The target was a putative NAD(P)H nitroreductase from Myxococcia.

Target sequence: MTTVHDVIAGRRTIQRFRPGTVPDEVLERALVAAQHAPNHKLTWPWRFVVPGPVTRELLFAVGLRLKSAKKGASAELEASVRRNMLVPDRLVVVVQRIDADPARAEEDYAACAAAVQNLMLSLHADGFGSKWGTGGTLRDPEAREALGLSADERAIAFVWIGVPEIVPTPPPRPAGRVTHLP

Starting minibinder sequence: MTEAERQLEILYKAMESFGEFMQAWEKEIIKRGGENSEEMREFIEVGEEQNARFRKLLLKIIKLMRREAQ

None of these binders was made or assayed, and every structure and binding effect described here is a prediction.

The first round changed G to S at position 19, in the binder's first helix. With serine in place, the binder was predicted to bind about as well as before. Glycine had made no steady contact, and the serine only grazed the target's E78. Elsewhere, the binder's E26 settled against the target's A75 and hydrogen-bonded to its backbone, but these additions brought no clear advantage. The starting design remained the current lead.

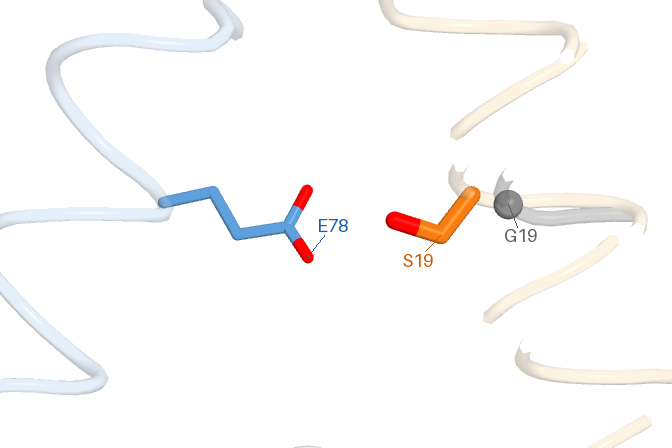
G to S at binder position 19 beside the target's E78, with the old side chain in gray, the new one in orange and the target in blue. Throughout, dashed lines are the polar contacts of just the one model drawn; the discussion ignores those that don't recur across predictions.

The next substitution was R to E at position 55, in the second helix. This variant lost a great deal of predicted affinity. The arginine had lain across the target's L58, A61, V62 and R65 and formed a salt bridge with its E142, despite the nearby positive charge of R65. The variant could not be placed reliably on the target. Glutamate is shorter and would face E142 with a like charge, so it probably sacrificed both packing and the ion pair. R55 stayed.

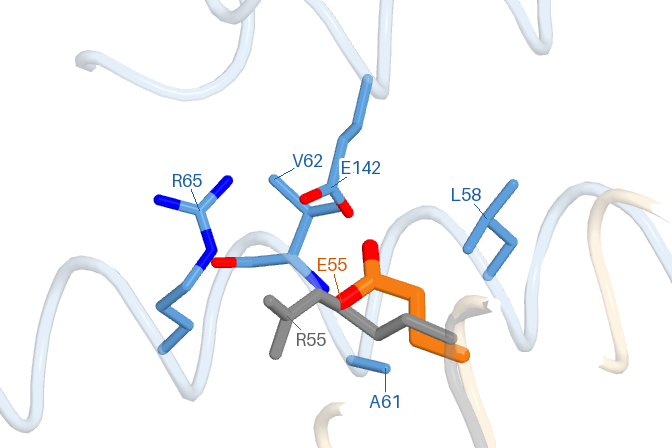
R to E at binder position 55, overlaid on the earlier pose, with the target's L58, A61, V62, R65 and E142.

Round three combined L to E at position 8 with L to M at position 59. Its computed binding fell far below that of the current lead. The binder's L8 had rested on the target's V54, and its L59 on the target's L58, E145 and A146. No dependable pose emerged for the variant. Putting a carboxylate against valine seemed a harsher change than exchanging one nonpolar chain for another, but this round could not separate the two. Neither was kept.

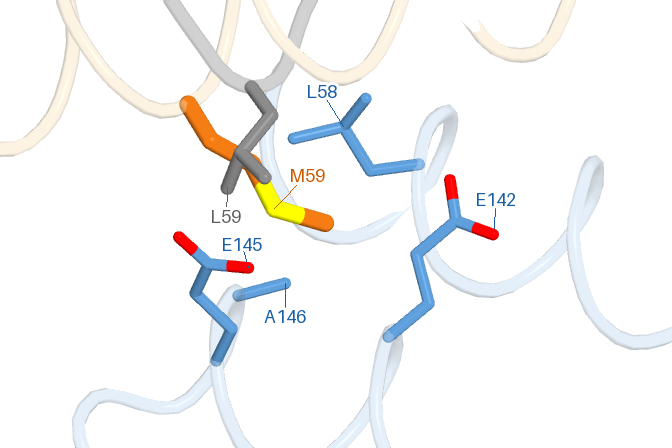
L to M at binder position 59, with the target's L58, E142, E145 and A146.

E to Y at position 48, in the second helix, rendered the binder much less potent in the prediction. The glutamate had only skimmed the target's S68 and A73, yet its replacement left the binding mode uncertain. A bulky ring may have been hard to accommodate there, although such light contacts do not explain so large a loss. The substitution was dropped.

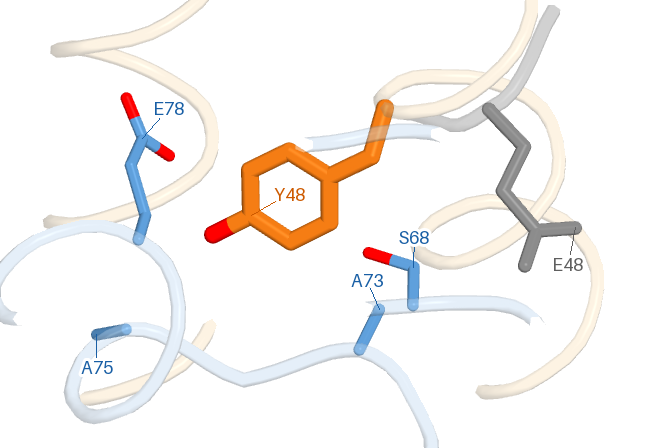
E to Y at binder position 48, overlaid on the earlier pose, with the target's S68, A73, A75 and E78.

Round five tried R to K at position 55. Its effect was to reduce modelled binding sharply. Lysine preserved the positive charge, but the variant found no convincing pose to replace the one in which arginine had reached the target's E142. Charge alone therefore appeared insufficient. Arginine's longer reach and flat guanidinium group may have been what let it cover the nonpolar patch around the target's V62 while also pairing with the carboxylate. Arginine was retained.

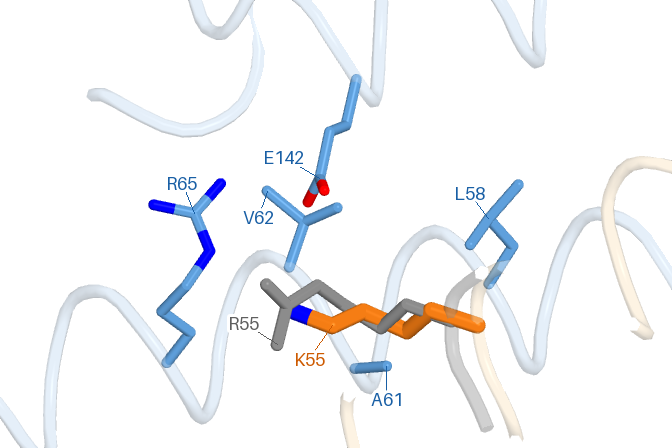
R to K at binder position 55, with the target's L58, A61, V62, R65 and E142.

With E to D at position 26, in the first helix, the binder was expected to bind less well. In the current lead, this glutamate just brushed the target's A75, and with aspartate the complex could not be modelled with confidence. The charge was unchanged and the chain was one methylene shorter, which suggested that reach mattered here, though the original contact was too faint to settle the point. The current lead was unchanged.

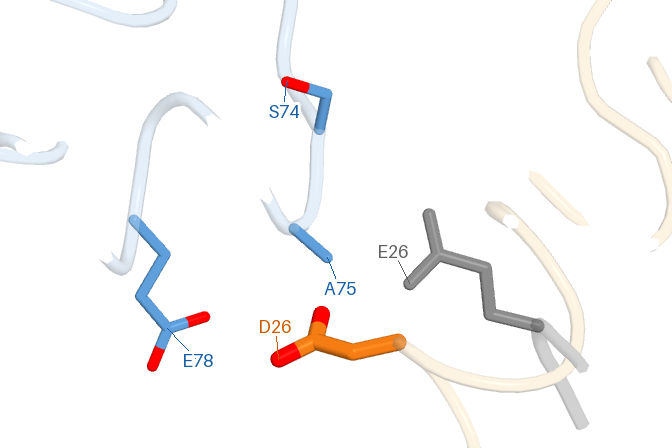
E to D at binder position 26, overlaid on the earlier pose, with the target's S74, A75 and E78.

The variant with L to F at position 8 gained substantially in predicted affinity. Leucine had met only the target's V54, whereas phenylalanine spread over P53, V54 and E57 on the same target helix. A broad nonpolar ring is well suited to proline, valine and the aliphatic stem of glutamate, and it probably seated the first helix more firmly. In keeping with that reading, the binder's M15 now lay against the target's E57, while its E26 met S74 and hydrogen-bonded to the backbone of A75. This variant became the current lead.

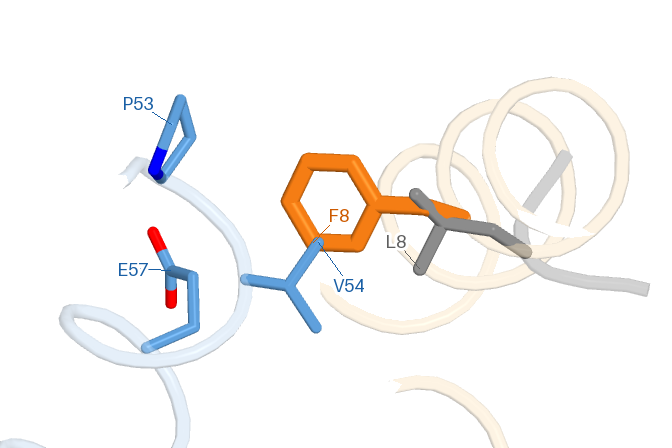
L to F at binder position 8, with the target's P53, V54 and E57.

Round eight made three substitutions in the second helix: N to F at position 51, R to Q at position 55 and R to N at position 66. The predicted result was a severe loss relative to the current lead. The binder's N51 had sat against the target's A61 and hydrogen-bonded to its backbone, R55 had paired with the target's E142, and R66 had hydrogen-bonded to the backbone of the target's E145 and A146. Phenylalanine cannot supply such a bond, glutamine has no charge, and asparagine is much shorter than arginine. No reliable pose was found, the blame could not be divided, and all three were discarded.

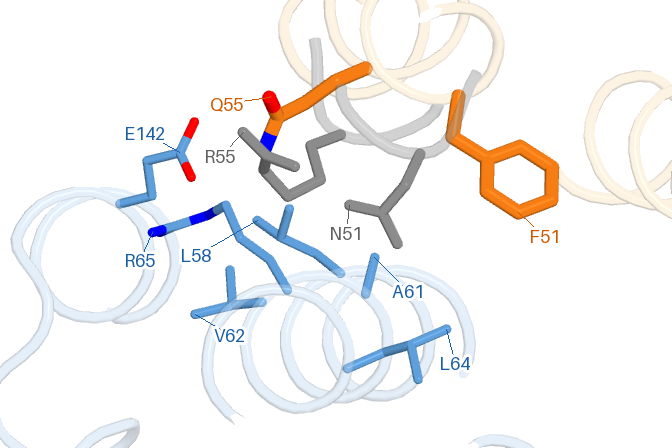
R to Q at binder position 55 and N to F at position 51, overlaid on the earlier pose, with the target's L58, A61, V62, L64, R65 and E142.

Together, E to R at position 9, N to L at position 51 and I to E at position 62 made the binder far less potent by prediction, and its placement became uncertain. The binder's E9 had no lasting contact with the target, but its I62 had nestled among the target's V54, T55 and L58. A charge in that largely nonpolar site would be costly, and leucine at 51 would forfeit the hydrogen bond to the target's A61. Either could have contributed, and none of the three was carried forward.

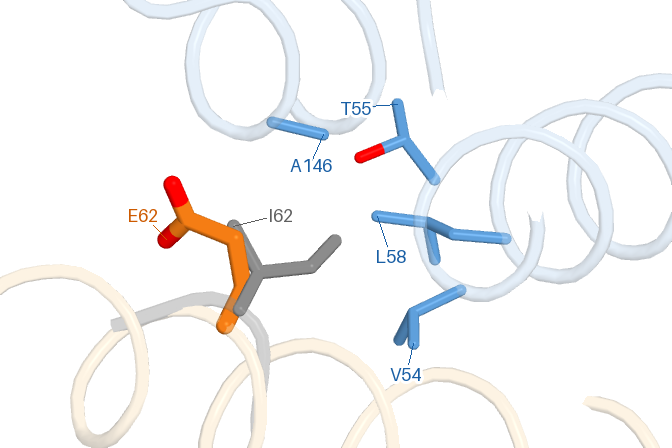
I to E at binder position 62, overlaid on the earlier pose, with the target's V54, T55, L58 and A146.

What Y to K at position 12 did was weaken predicted binding. Tyrosine, one turn along the first helix from F8, had lain against the target's E57. Lysine might have offered that glutamate a complementary charge, but it made only glancing contact. The binder's M15 also lost its hold on E57, and its N51 lost the bond to the target's A61. The inference was that E57 served better as a surface for packing than as a partner for this charge. Y12 was kept.

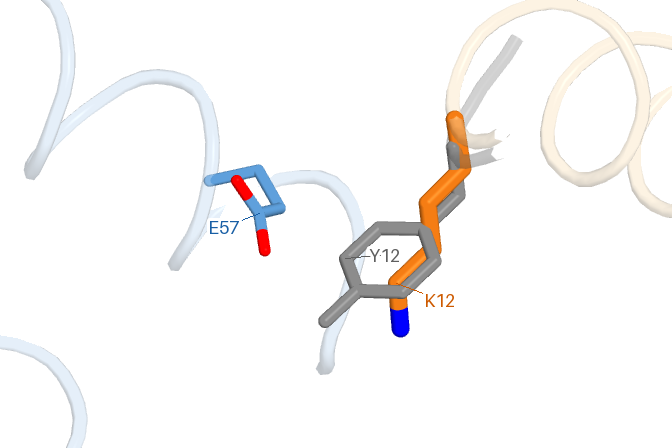
Y to K at binder position 12, with the target's E57.

With L to M at position 58, in the second helix, the binder was predicted to bind worse. Methionine touched the same target residues as leucine, E57 and L58, and the differences appeared elsewhere. The binder's F8 came away from the target's P53, its M15 from E57 and its I61 from V54. Branched leucine may have supported the surrounding packing better than a flexible, unbranched chain could. The current lead stood.

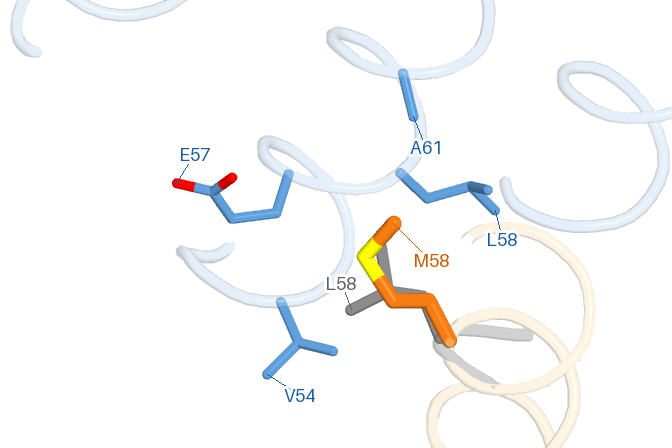
L to M at binder position 58, with the target's V54, E57, L58 and A61.

The variant with F to Y at position 8 lost predicted affinity. Phenylalanine had covered the target's P53, V54 and E57, but tyrosine kept only V54. The binder's Y12 and M15 also parted from E57, and its N51 no longer bonded to the target's A61. The added hydroxyl may have been too polar or too bulky for the site, shifting the ring and its neighbours. Position 8 seemed to favor a large, wholly nonpolar side chain, and F8 remained.

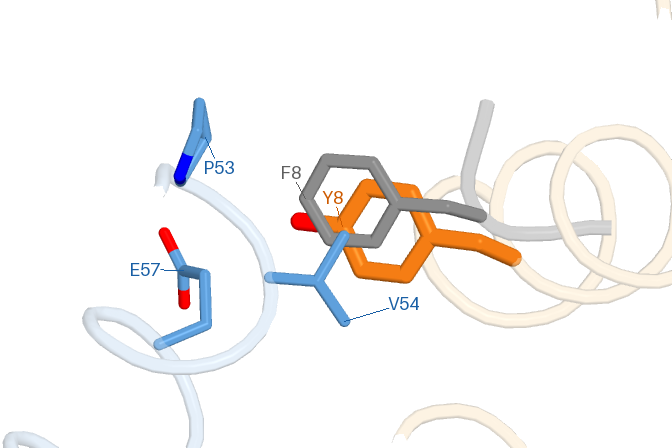
F to Y at binder position 8, with the target's P53, V54 and E57.

Round thirteen examined F to Y at position 43, in the second helix, and the computed result was a gain over the current lead. Phenylalanine had made no steady contact, while tyrosine lightly touched the target's S74 and A75, where a loop runs into a helix. A hydroxyl could suit that partly polar edge, but no hydrogen bond to the target appeared, and the contacts explain the gain only in part. The variant became the current lead.

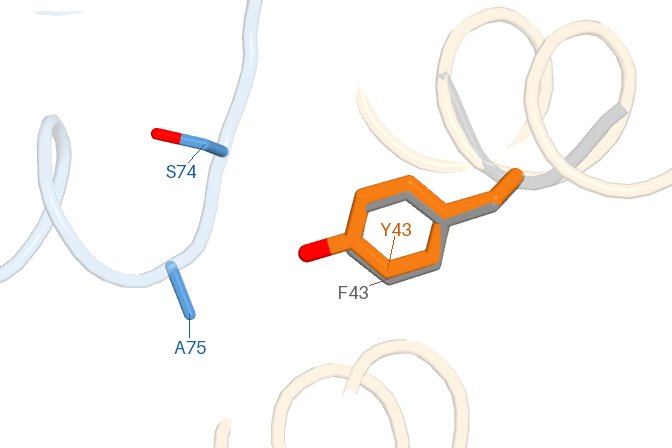
F to Y at binder position 43, with the target's S74 and A75.

The combination of I to L at position 44, R to E at position 55 and L to A at position 58 rendered the binder much weaker in the modelling, with no trustworthy pose. The binder's I44 had rested on the target's A73, and its L58 on the target's E57 and L58, a surface that alanine would largely leave uncovered. Glutamate at 55 had already caused a large predicted loss by itself and may have been enough here, so little could be learned about the other two. The set was dropped.

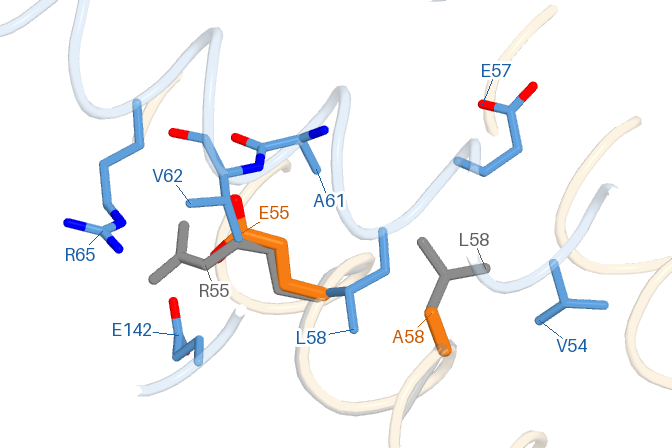
R to E at binder position 55 and L to A at position 58, overlaid on the earlier pose, with the target's V54, E57, L58, A61, V62, R65 and E142.

Round fifteen paired E to Y at position 26 with L to M at position 59. The effect was to strengthen predicted binding. Tyrosine kept the glutamate's packing on the target's S74 and A75, and traded the hydrogen bond to the A75 backbone for one to E76. It also removed a negative charge near that acidic residue, and its length fitted the earlier suggestion that reach mattered. Methionine kept leucine's contacts with the target's E145 and A146 and extended to its L58. The credit could not be assigned to either, although methionine's presence in an improved design pointed to glutamate at 8 as the likelier culprit in round three. Both substitutions entered the current lead.

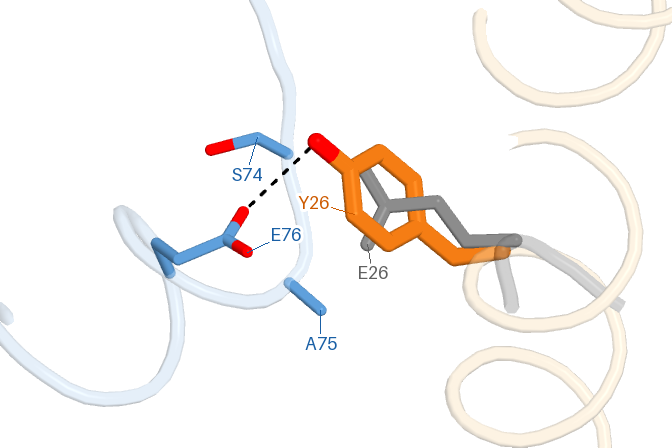
E to Y at binder position 26, with the target's S74, A75 and E76.

With G to S at position 19, Q to E at position 23 and I to V at position 30, all in the first helix, the binder was expected to bind better. None of the old residues had been in steady contact with the target. S19 now hydrogen-bonded to the target's E78, E23 grazed its A75, and V30 still made no lasting contact. The binder's Y43 also settled onto the target's A73. Serine alone had made no clear difference in the first round, so any benefit from it probably depended on its companions or on the substitutions adopted since. All three were kept.

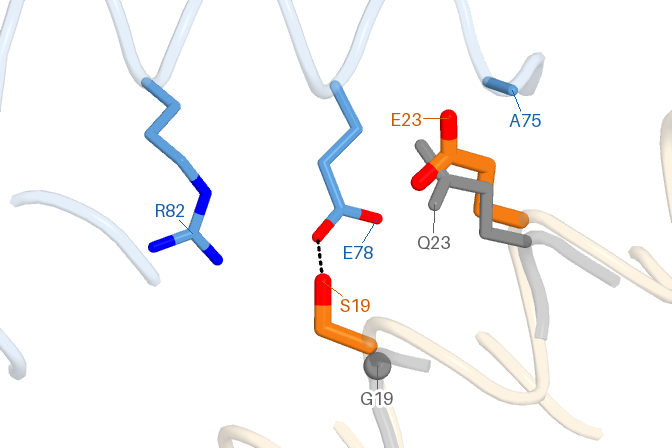
G to S at binder position 19 and Q to E at position 23, with the target's A75, E78 and R82.

That design was the best overall, with a confidently modelled interface and predicted binding far better than the start. It differed from the starting binder in carrying F8, S19, E23, Y26, V30, Y43 and M59.

Final sequence: MTEAERQFEILYKAMESFSEFMEAWYKEIVKRGGENSEEMREYIEVGEEQNARFRKLLMKIIKLMRREAQ

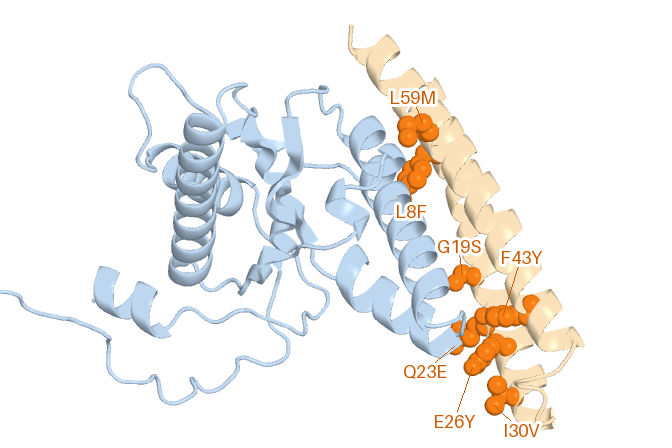
The whole final complex, with the target in pale blue, the binder in pale orange and the side chains that differ from the start as orange spheres.

The predictions favored a binder that covered the target's helix from P53 to V62 with well-fitted, mostly nonpolar side chains. On the binder, that meant phenylalanine at 8 in preference to leucine or tyrosine, tyrosine over lysine at 12, and leucine over methionine at 58, with M15, I61, I62 and M65 completing the surface. Arginine at 55 was favored over both lysine and glutamate, apparently because it combined packing with a salt bridge to the target's E142. Around it, the binder's N51 and R66 bonded to the target's backbone, K63 paired with the target's E145, and M59 lay between the two target helices, although none of these four was tested alone.

Along the target's stretch from A73 to E78, the predictions favored hydroxyl-bearing binder residues: tyrosine at 43 and, as parts of combined changes, tyrosine at 26 and serine at 19. They argued against replacing the binder's R55, shortening the side chain at 26 or placing tyrosine at 48. Less directly, they also argued against putting acidic residues at 8 or 62, where they would face the target's V54, and against giving up the backbone hydrogen bond made by the binder's N51.